# Reading an antibody interface on a VOC domain protein

A phenylalanine in a loop of the target offered a binder two things at once: an aromatic ring to lean against and a backbone available for hydrogen bonding. The target was a VOC domain-containing protein from Gammaproteobacteria, and the binder was an antibody Fv with a heavy chain (HC) and a light chain (LC).

Target sequence: MQFDHIGLVVPDLASGEAYCREVLGLTRFSVAVEDPLQKVWVQFVHDEGGLCYELVAPATEDSPVTQVLKTRRNVINHLAYRVPCLAESAARLRDQRHLPLGPSQPAIAFGGAHVQFFLSPLGHIVELIEAPTA

Starting design: VH: QVQLVQSGAEVKKPGASVKVSCKASGYNFKYLHINWVRQATGQGLEWMGWILPYNGKTGYAQKFQGRVTMTRNTSISTAYMELSSLRSEDTAVYYCARPPEGDGGLPLAYWGQGTTVTVSS VL: QSVLTQPPSVSAAPGQKVTISCSGSSSNVGMYFVSWYQQLPGTAPKLLIYDDDQRLSGIPDRFSGSKSGTSATLGITGLQTGDEADYYCGTADSSLGFQLVFGGGTKLTVL

Predicted structure:
Amino acid sequence: MQFDHIGLVVPDLASGEAYCREVLGLTRFSVAVEDPLQKVWVQFVHDEGGLCYELVAPATEDSPVTQVLKTRRNVINHLAYRVPCLAESAARLRDQRHLPLGPSQPAIAFGGAHVQFFLSPLGHIVELIEAPTA
Amino acid sequence: QVQLVQSGAEVKKPGASVKVSCKASGYNFKYLHINWVRQATGQGLEWMGWILPYNGKTGYAQKFQGRVTMTRNTSISTAYMELSSLRSEDTAVYYCARPPEGDGGLPLAYWGQGTTVTVSS
Amino acid sequence: QSVLTQPPSVSAAPGQKVTISCSGSSSNVGMYFVSWYQQLPGTAPKLLIYDDDQRLSGIPDRFSGSKSGTSATLGITGLQTGDEADYYCGTADSSLGFQLVFGGGTKLTVL
């Protein structure tokens, strides 16, 4: 597995962007991308060391991240990893007591690459992103 | 292999419209924005807008708002850019381009071969 | 007129180093990832550097990108005659809504 990003749930991308820029001093942003399948807005921001944050905001009221915002729990939402074969890595996570939080789905922010989310036995969310080795 | 193949050169009179096609292959067309960029002879690159093929949503550069229409046909993996009310200043090479996977749509990693549009009286 | 300012031309001898600047503002270079493109005569632009400093796969390590404040820089070492091309920076700009913007271009001549 190769680490890709930390997912941060924010009420809207403007708020997340302002925090990253004004409080954290970050200057390396992607453009915002709407993902209508996941019902979220996504924007990536990198620090000088190459750590990637994924800002995630609801695109609709029924977005899966709306509950995170209501409770203010798990706003540091997930750790994401690139894997060469999603099916193989997902099977290994299930063997290690990870609970799938849904089926794999294509993600617009990753050009339609399939992603799948898991609840770890430590209680945090893990995302797998399929990225075949070049 | 990712490939973007554009329609052939066009010669138009002022006031006409032109529609350029961009056929995509080698990836899942629906999930990555197609951008349109033009370049007049001896000039720099000028972004015109993007379309997300999944739902047809567009974002246009302010300069082209009202004159440009971007569409797609997902069944044949083809994007289109139509520019209306053509003027001699619209003479340029028109490119389609898309980002790399996993980059959120900002850099343009794959480019079509370009379509020359000449507007002359 | 480009919102991103590049020198119109630069030149150097084979084997030498050159840098190309891209000056912007807090609404573009100072906020968003910068990309660099090479355009050989008669061809489409080719992405070299993305996300400020990441080389695209297959690009030699003699090409490098960096950013400081509102200015980005493309560095080219070990110049070859085949590097003679136009070079563009590109990024997003938020001052009038989100748009992609390019620099005016820099013609590199290898003498």
């Amino acid at each position: 597995m190769q680490f890709d990003h930390i997912g941060l749930v924010v009420p809207d991308l403007a708020s997340g962007e302002a925090y990253c820029r004004e409080v954290l001093g970050l200057t390396r942003f992607s453009v915002a991308v709407e993902d209508p399948l996941q019902k979220v807005w996504v924007q990536f921001v990198h620090d000088e060391g190459g750590l990637c944050y994924e800002l995630v905001a609801p695109a609709t009221e029924d977005s899966p991240v709306t509950q995170v915002l209501k409770t203010r729990r798990n706003v540091i939402n997930h750790l994401a990893y690139r894997v060469p074969c999603l099916a193989e890595s997902a099977a290994r996570l299930r063997d290690q007591r990870h609970l799938p939080l849904g089926p794999s789905q294509p993600a617009i922010a990753f050009g339609g690459a399939h992603v799948q989310f898991f609840l770890s036995p430590l209680g945090h969310i893990v995302e797998l992103i399929e990225a075949p080795t070049a | 292999q990712v490939q973007l193949v554009q329609s052939g050169a066009e010669v138009k009179k002022p006031g006409a419209s032109v529609k350029v096609s961009c056929k995509a292959s080698g990836y899942n067309f629906k999930y990555l924005h197609i951008n349109w960029v033009r370049q007049a002879t001896g000039q720099g690159l000028e972004w015109m807008g993007w379309i997300l093929p999944y739902n047809g949503k567009t974002g246009y550069a302010q300069k082209f708002q009202g004159r440009v229409t971007m569409t797609r046909n997902t069944s044949i993996s083809t994007a289109y850019m139509e520019l209306s009310s053509l003027r001699s200043e619209d003479t340029a090479v028109y490119y389609c381009a898309r980002p790399p996977e996993g980059d959120g749509g900002l850099p343009l990693a794959y480019w079509g071969q370009g379509t020359t549009v000449t507007v002359s009286s | 007129q480009s919102v991103l300012t590049q020198p119109p031309s630069v030149s150097a001898a084979p084997g030498q180093k050159v840098t190309i600047s891209c000056s912007g503002s807090s609404s573009n270079v100072g906020m968003y990832f910068v990309s660099w493109y090479q355009q050989l005569p008669g061809t489409a632009p080719k992405l070299l550097i993305y996300d400020d400093d990441q080389r695209l796969s297959g690009i030699p390590d003699r090409f490098s990108g960096s950013k400081s404040g509102t200015s980005a820089t493309l560095g080219i070492t070990g110049l070859q005659t085949g590097d003679e091309a136009d070079y563009y920076c590109g990024t997003a700009d938020s001052s009038l809504g989100f748009q992609l913007v390019f620099g005016g271009g820099t013609k590199l001549t290898v003498l």

All structures were predicted, and every ranking was computed from their interfaces rather than measured. Residues were numbered sequentially along each chain, not by an antibody scheme. Each variant was built on the current lead, initially the starting design, and compared with it.

## The heavy-chain loops

The first variant combined HC Leu32→Arg with HC Asn55→Val. The leucine, in CDR-H1, had rested against target Gly111, while the asparagine, in CDR-H2, had grazed target Pro36. The pair ranked far lower than the start. No reliable binding pose emerged. A long, charged arginine may have suited the close fit at Gly111 poorly, but either swap could have been responsible.

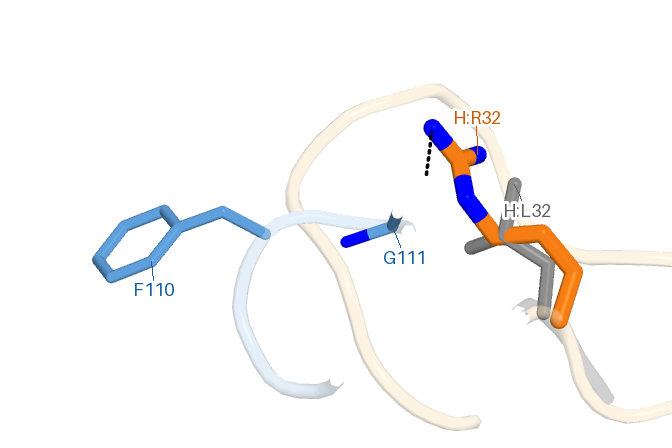
HC Leu32→Arg beside target Phe110 and Gly111, with the old side chain gray, the new one orange and target residues blue. The close-ups each come from a single predicted structure, whose polar contacts are dashed; the text counts only contacts that most of the models share.

Next came HC Asn55→Ser with HC Gly105→Pro. Both old residues had made only light contact, the asparagine with target Pro36 and the CDR-H3 glycine with target Val31 and Val33. This variant also ranked far lower, and its placement on the target was uncertain. Proline restricts a backbone that glycine leaves flexible, so CDR-H3 may have been distorted, although both variants had also removed HC Asn55.

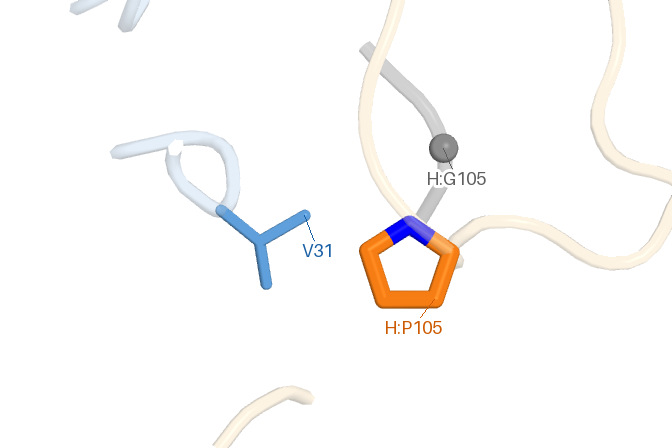
HC Gly105→Pro near target Val31, with the variant laid onto the earlier pose.

## CDR-L3 and CDR-L1

LC Leu100→Ser changed a CDR-L3 residue that had no consistent contact with the target. The variant ranked far higher and became the current lead. Serine made no lasting contact either, but a salt bridge appeared between HC Glu101 and target Arg82. The effect was probably indirect, perhaps a change in how this version of CDR-H3 settled.

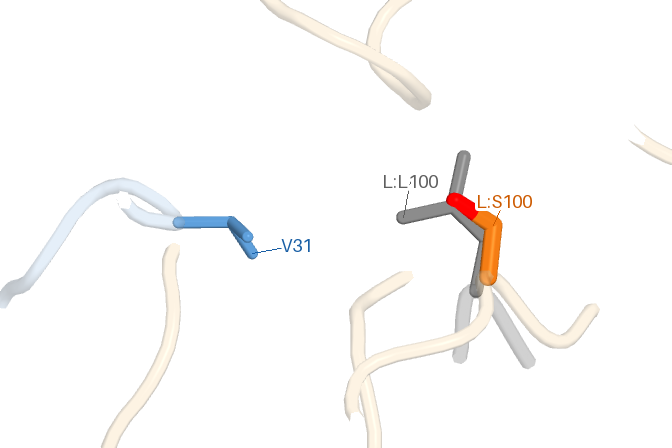
LC Leu100→Ser, shown with target Val31.

HC Lys57→Trp was paired with LC Met31→Asp. The CDR-H2 lysine had formed a salt bridge with target Glu34. The CDR-L1 methionine had lain against target Glu17, Arg21 and Phe29, sharing a backbone hydrogen bond with that phenylalanine. The result ranked far lower than the current lead, with no dependable pose. Charge offered two possible explanations: tryptophan could not keep the salt bridge, and aspartate brought a negative charge toward Glu17.

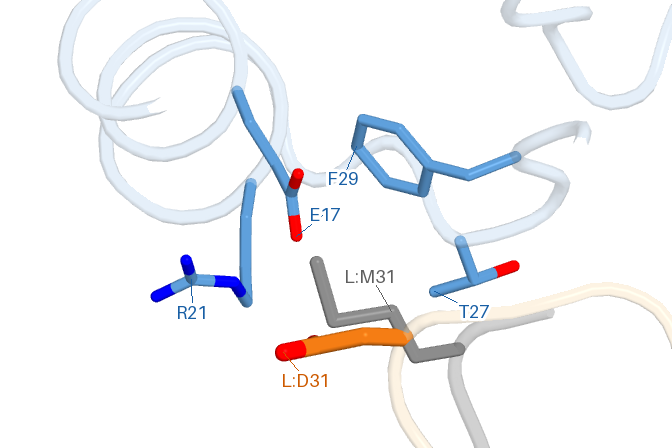
LC Met31→Asp among target Glu17, Arg21, Thr27 and Phe29.

Another variant joined LC Met31→Arg to LC Phe98→Tyr, replacing the same methionine and a CDR-L3 ring that had brushed target Val31. It ranked higher, and both swaps were carried forward. Arginine kept the backbone bond to target Phe29 and formed a salt bridge with helical Glu17, despite the nearby positive charge of Arg21. LC Tyr32 lost its hydrogen bond to Glu17, and LC Tyr98 still only brushed Val31. The new charge pair was a plausible contributor, though neither swap was tested alone.

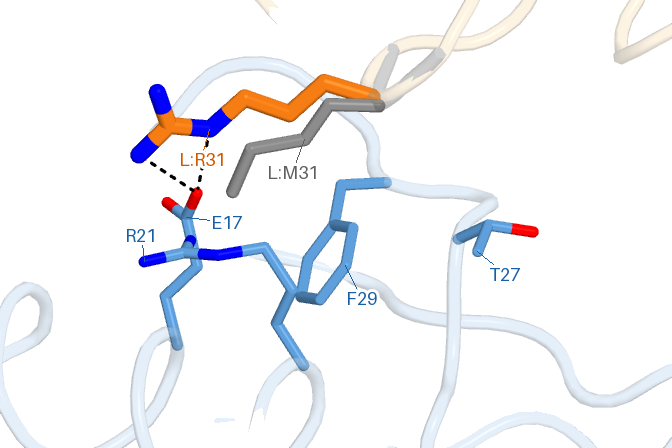
LC Met31→Arg with target Glu17, Arg21, Thr27 and Phe29.

LC Ser100→Leu then put leucine back in place of a serine with no regular target partner. This reversal ranked far lower, so serine stayed. Leucine again made no steady contact. HC Leu106 gained packing against target Val31, but the bridge from HC Glu101 to target Arg82 disappeared, supporting the idea that this position acted through CDR-H3.

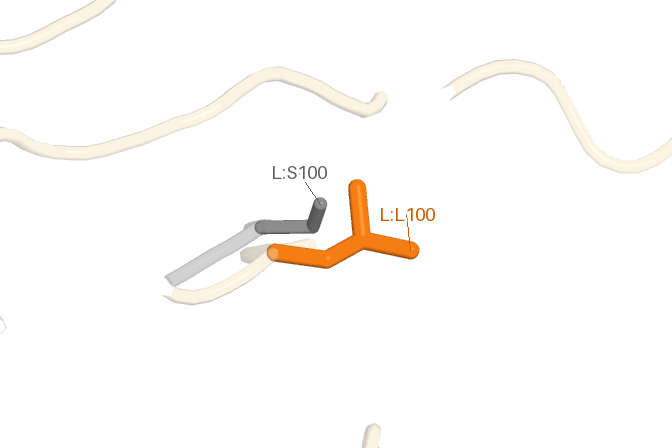
LC Ser100→Leu, with no target residue near enough to be drawn.

## CDR-H1 and CDR-L1 against the target loops

HC Tyr31→Ser and LC Tyr32→Leu exchanged a ring on each chain. The HC tyrosine had covered target Leu37, Pro106, Ile108 and Gly112, and the LC tyrosine had lain along target Phe29, Ser30 and Val31. Together the swaps ranked far lower, and the complex could not be modelled with confidence. Smaller side chains probably could not replace that broad packing, though each ring's share remained unknown.

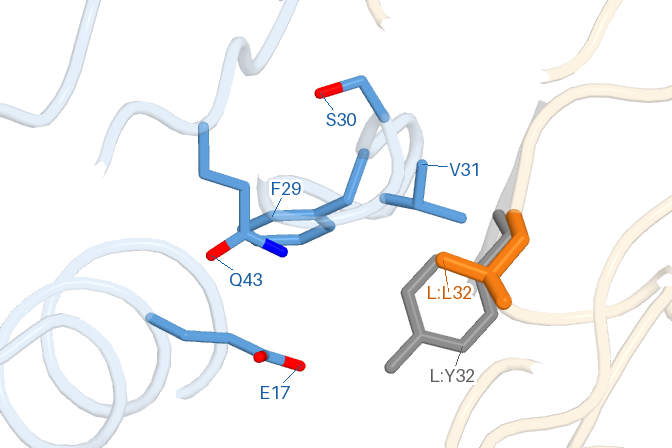
LC Tyr32→Leu beside target Glu17, Phe29, Ser30, Val31 and Gln43.

HC Leu32→Gln and HC His33→Tyr altered neighbours in CDR-H1. The leucine had packed against target Gly111, while the histidine had skimmed target Val33 and Ile108. This variant ranked lower. Glutamine kept the packing and added a hydrogen bond to the Gly111 backbone, and tyrosine lightly touched Val33, Glu34 and Ile108. These contacts did not explain the decline, although taking a polar amide out of water can cost more than a hydrogen bond repays.

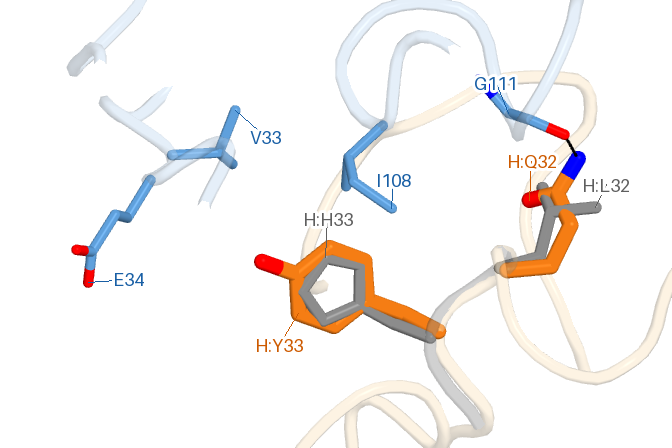
HC Leu32→Gln and HC His33→Tyr with target Val33, Glu34, Ile108 and Gly111.

HC Leu32→Tyr came with LC Arg31→Tyr, replacing the leucine on target Gly111 and the arginine paired with target Glu17. The double tyrosine variant ranked far lower and yielded no trustworthy pose. Crowding by either ring was a possible cause, as was the altered charge beside the target helix.

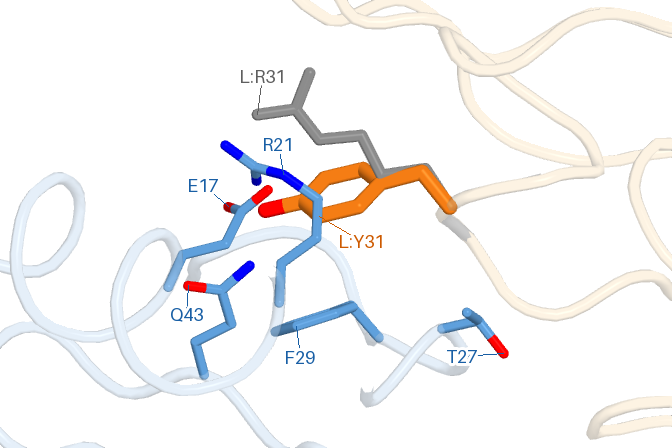
LC Arg31→Tyr laid onto the earlier pose, near target Glu17, Arg21, Thr27, Phe29 and Gln43.

The next pair was HC Gly104→Tyr and LC Phe33→Ser. The glycine had just reached target Val33. The phenylalanine had nestled against target Arg28, Phe29, Ser30 and His46, with a backbone hydrogen bond to Phe29. Again the variant ranked far lower, without a credible pose. Serine probably left much of that surface uncovered, but added bulk in CDR-H3 could also have interfered.

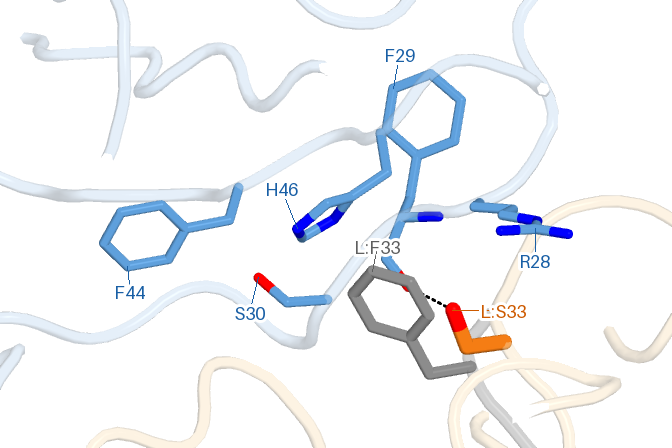
LC Phe33→Ser among target Arg28, Phe29, Ser30, Phe44 and His46.

## The middle of CDR-H3

HC Gly102→Leu added a side chain where glycine had lightly touched target Val33 and the loop from Ile108 to Gly111. It ranked lower than the current lead. Leucine made only glancing contacts, including target Arg82, Phe110 and Glu130. HC Tyr54 gained packing on target Ile108, while HC Glu101 lost its bridge to Arg82. The extra bulk seemed to shift the interface without finding a snug place of its own.

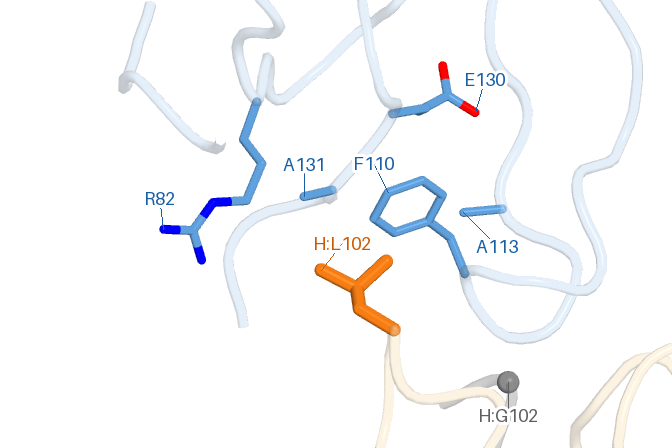
HC Gly102→Leu near target Arg82, Phe110, Ala113, Glu130 and Ala131, with the old binder laid onto the new pose.

HC Asp103→Lys was combined with LC Ser100→Leu. The aspartate had grazed target Ser30 and Val33, and the serine had no stable target contact. The combination ranked higher and became the current lead. Two backbone-to-backbone hydrogen bonds appeared, from HC Lys103 to target Gly111 and from HC Gly104 to target Ala109. HC Trp50 and HC Leu106 both settled against target Val31, while the bridge to target Arg82 was lost.

Because the leucine swap alone had ranked far lower on the same lead, the lysine made the difference in this pairing. It apparently favored another arrangement of CDR-H3, one that did not depend on that salt bridge.

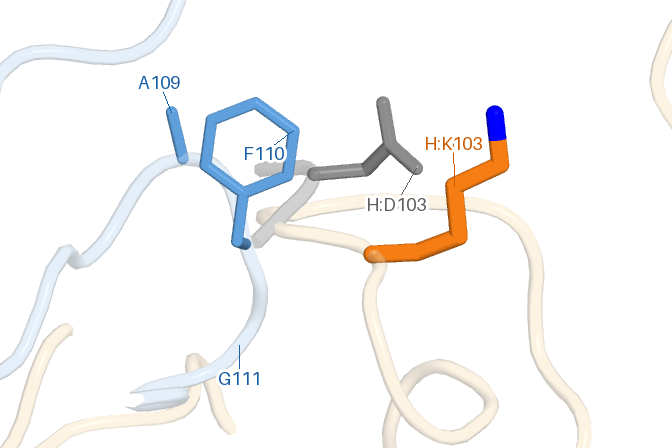
HC Asp103→Lys beside target Ala109, Phe110 and Gly111, with the old binder laid onto the new pose.

## Light-chain charges and CDR-H2

LC Arg31→Ser and LC Asp52→Asn replaced the salt-bridge partners of target Glu17 and Arg28, respectively. The variant ranked about level with the current lead and was not kept. Serine hydrogen-bonded to target Arg21 and preserved the backbone bond to Phe29, while asparagine scarcely reached Arg28. LC Tyr32 gained packing on target Glu17, and LC Lys67 bonded to the backbone of target Thr27. These contacts may have offset the two lost bridges.

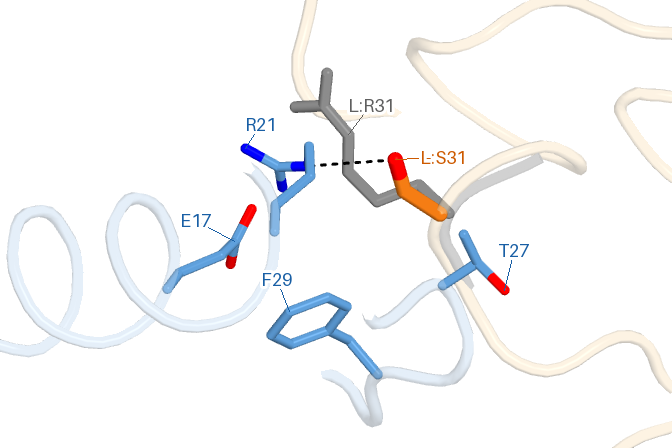
LC Arg31→Ser with target Glu17, Arg21, Thr27 and Phe29.

HC Leu52→Phe enlarged a CDR-H2 residue that had sat against target Pro36 and Ile108. The swap ranked lower. Phenylalanine kept both contacts, but HC Trp50 no longer packed against target Val31, and HC Lys103 lost its bond to target Gly111. The ring probably nudged the surrounding loops out of position.

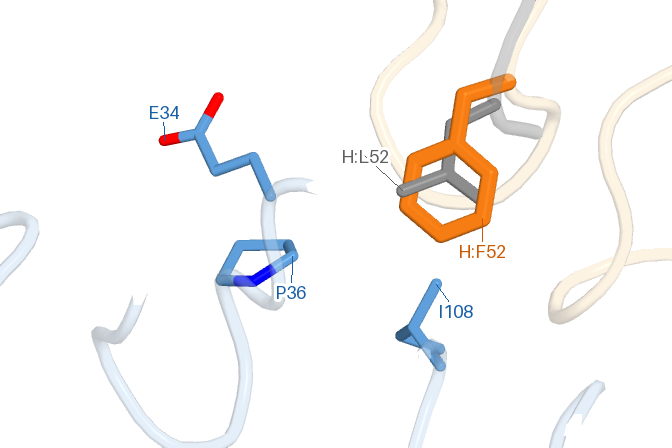
HC Leu52→Phe near target Glu34, Pro36 and Ile108.

## The whole interface

The best design overall was the variant that introduced HC Asp103→Lys. It also carried LC Met31→Arg and LC Phe98→Tyr, with LC position 100 back at leucine. It ranked far higher than the start, and its interface was predicted with confidence.

Final design: VH: QVQLVQSGAEVKKPGASVKVSCKASGYNFKYLHINWVRQATGQGLEWMGWILPYNGKTGYAQKFQGRVTMTRNTSISTAYMELSSLRSEDTAVYYCARPPEGKGGLPLAYWGQGTTVTVSS VL: QSVLTQPPSVSAAPGQKVTISCSGSSSNVGRYFVSWYQQLPGTAPKLLIYDDDQRLSGIPDRFSGSKSGTSATLGITGLQTGDEADYYCGTADSSLGYQLVFGGGTKLTVL

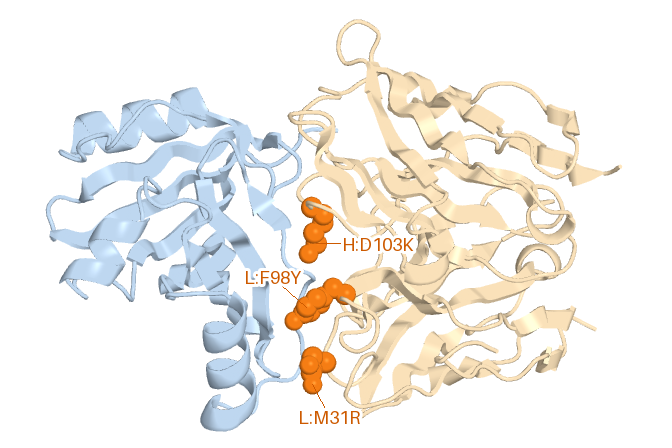
The final complex, with the target pale blue, the binder pale orange and side chains that differ from the start as orange spheres.

The predictions favored aromatic cover on two patches: LC Tyr32 and LC Phe33 around target Phe29, and HC Tyr31 across target Leu37, Pro106, Ile108 and Gly112, with HC Tyr54 beside Pro36. Leucine was preferred at HC 52 and, on the evidence of paired swaps only, at HC 32. Backbone hydrogen bonds held target Phe29, Ala109 and Gly111, with lysine favored at HC 103 when LC 100 was leucine.

Complementary charges faced target Glu17, Arg28 and Glu34, supplied respectively by LC Arg31, LC Asp52 with LC Asp53, and HC Lys57, although neutral polar residues at LC 31 and 52 together served about as well. The rankings argued against shrinking the CDR-H1 and CDR-L1 rings, enlarging those two HC leucines or replacing the CDR-H3 glycines, with single swaps supporting this only at HC 52 and HC 102.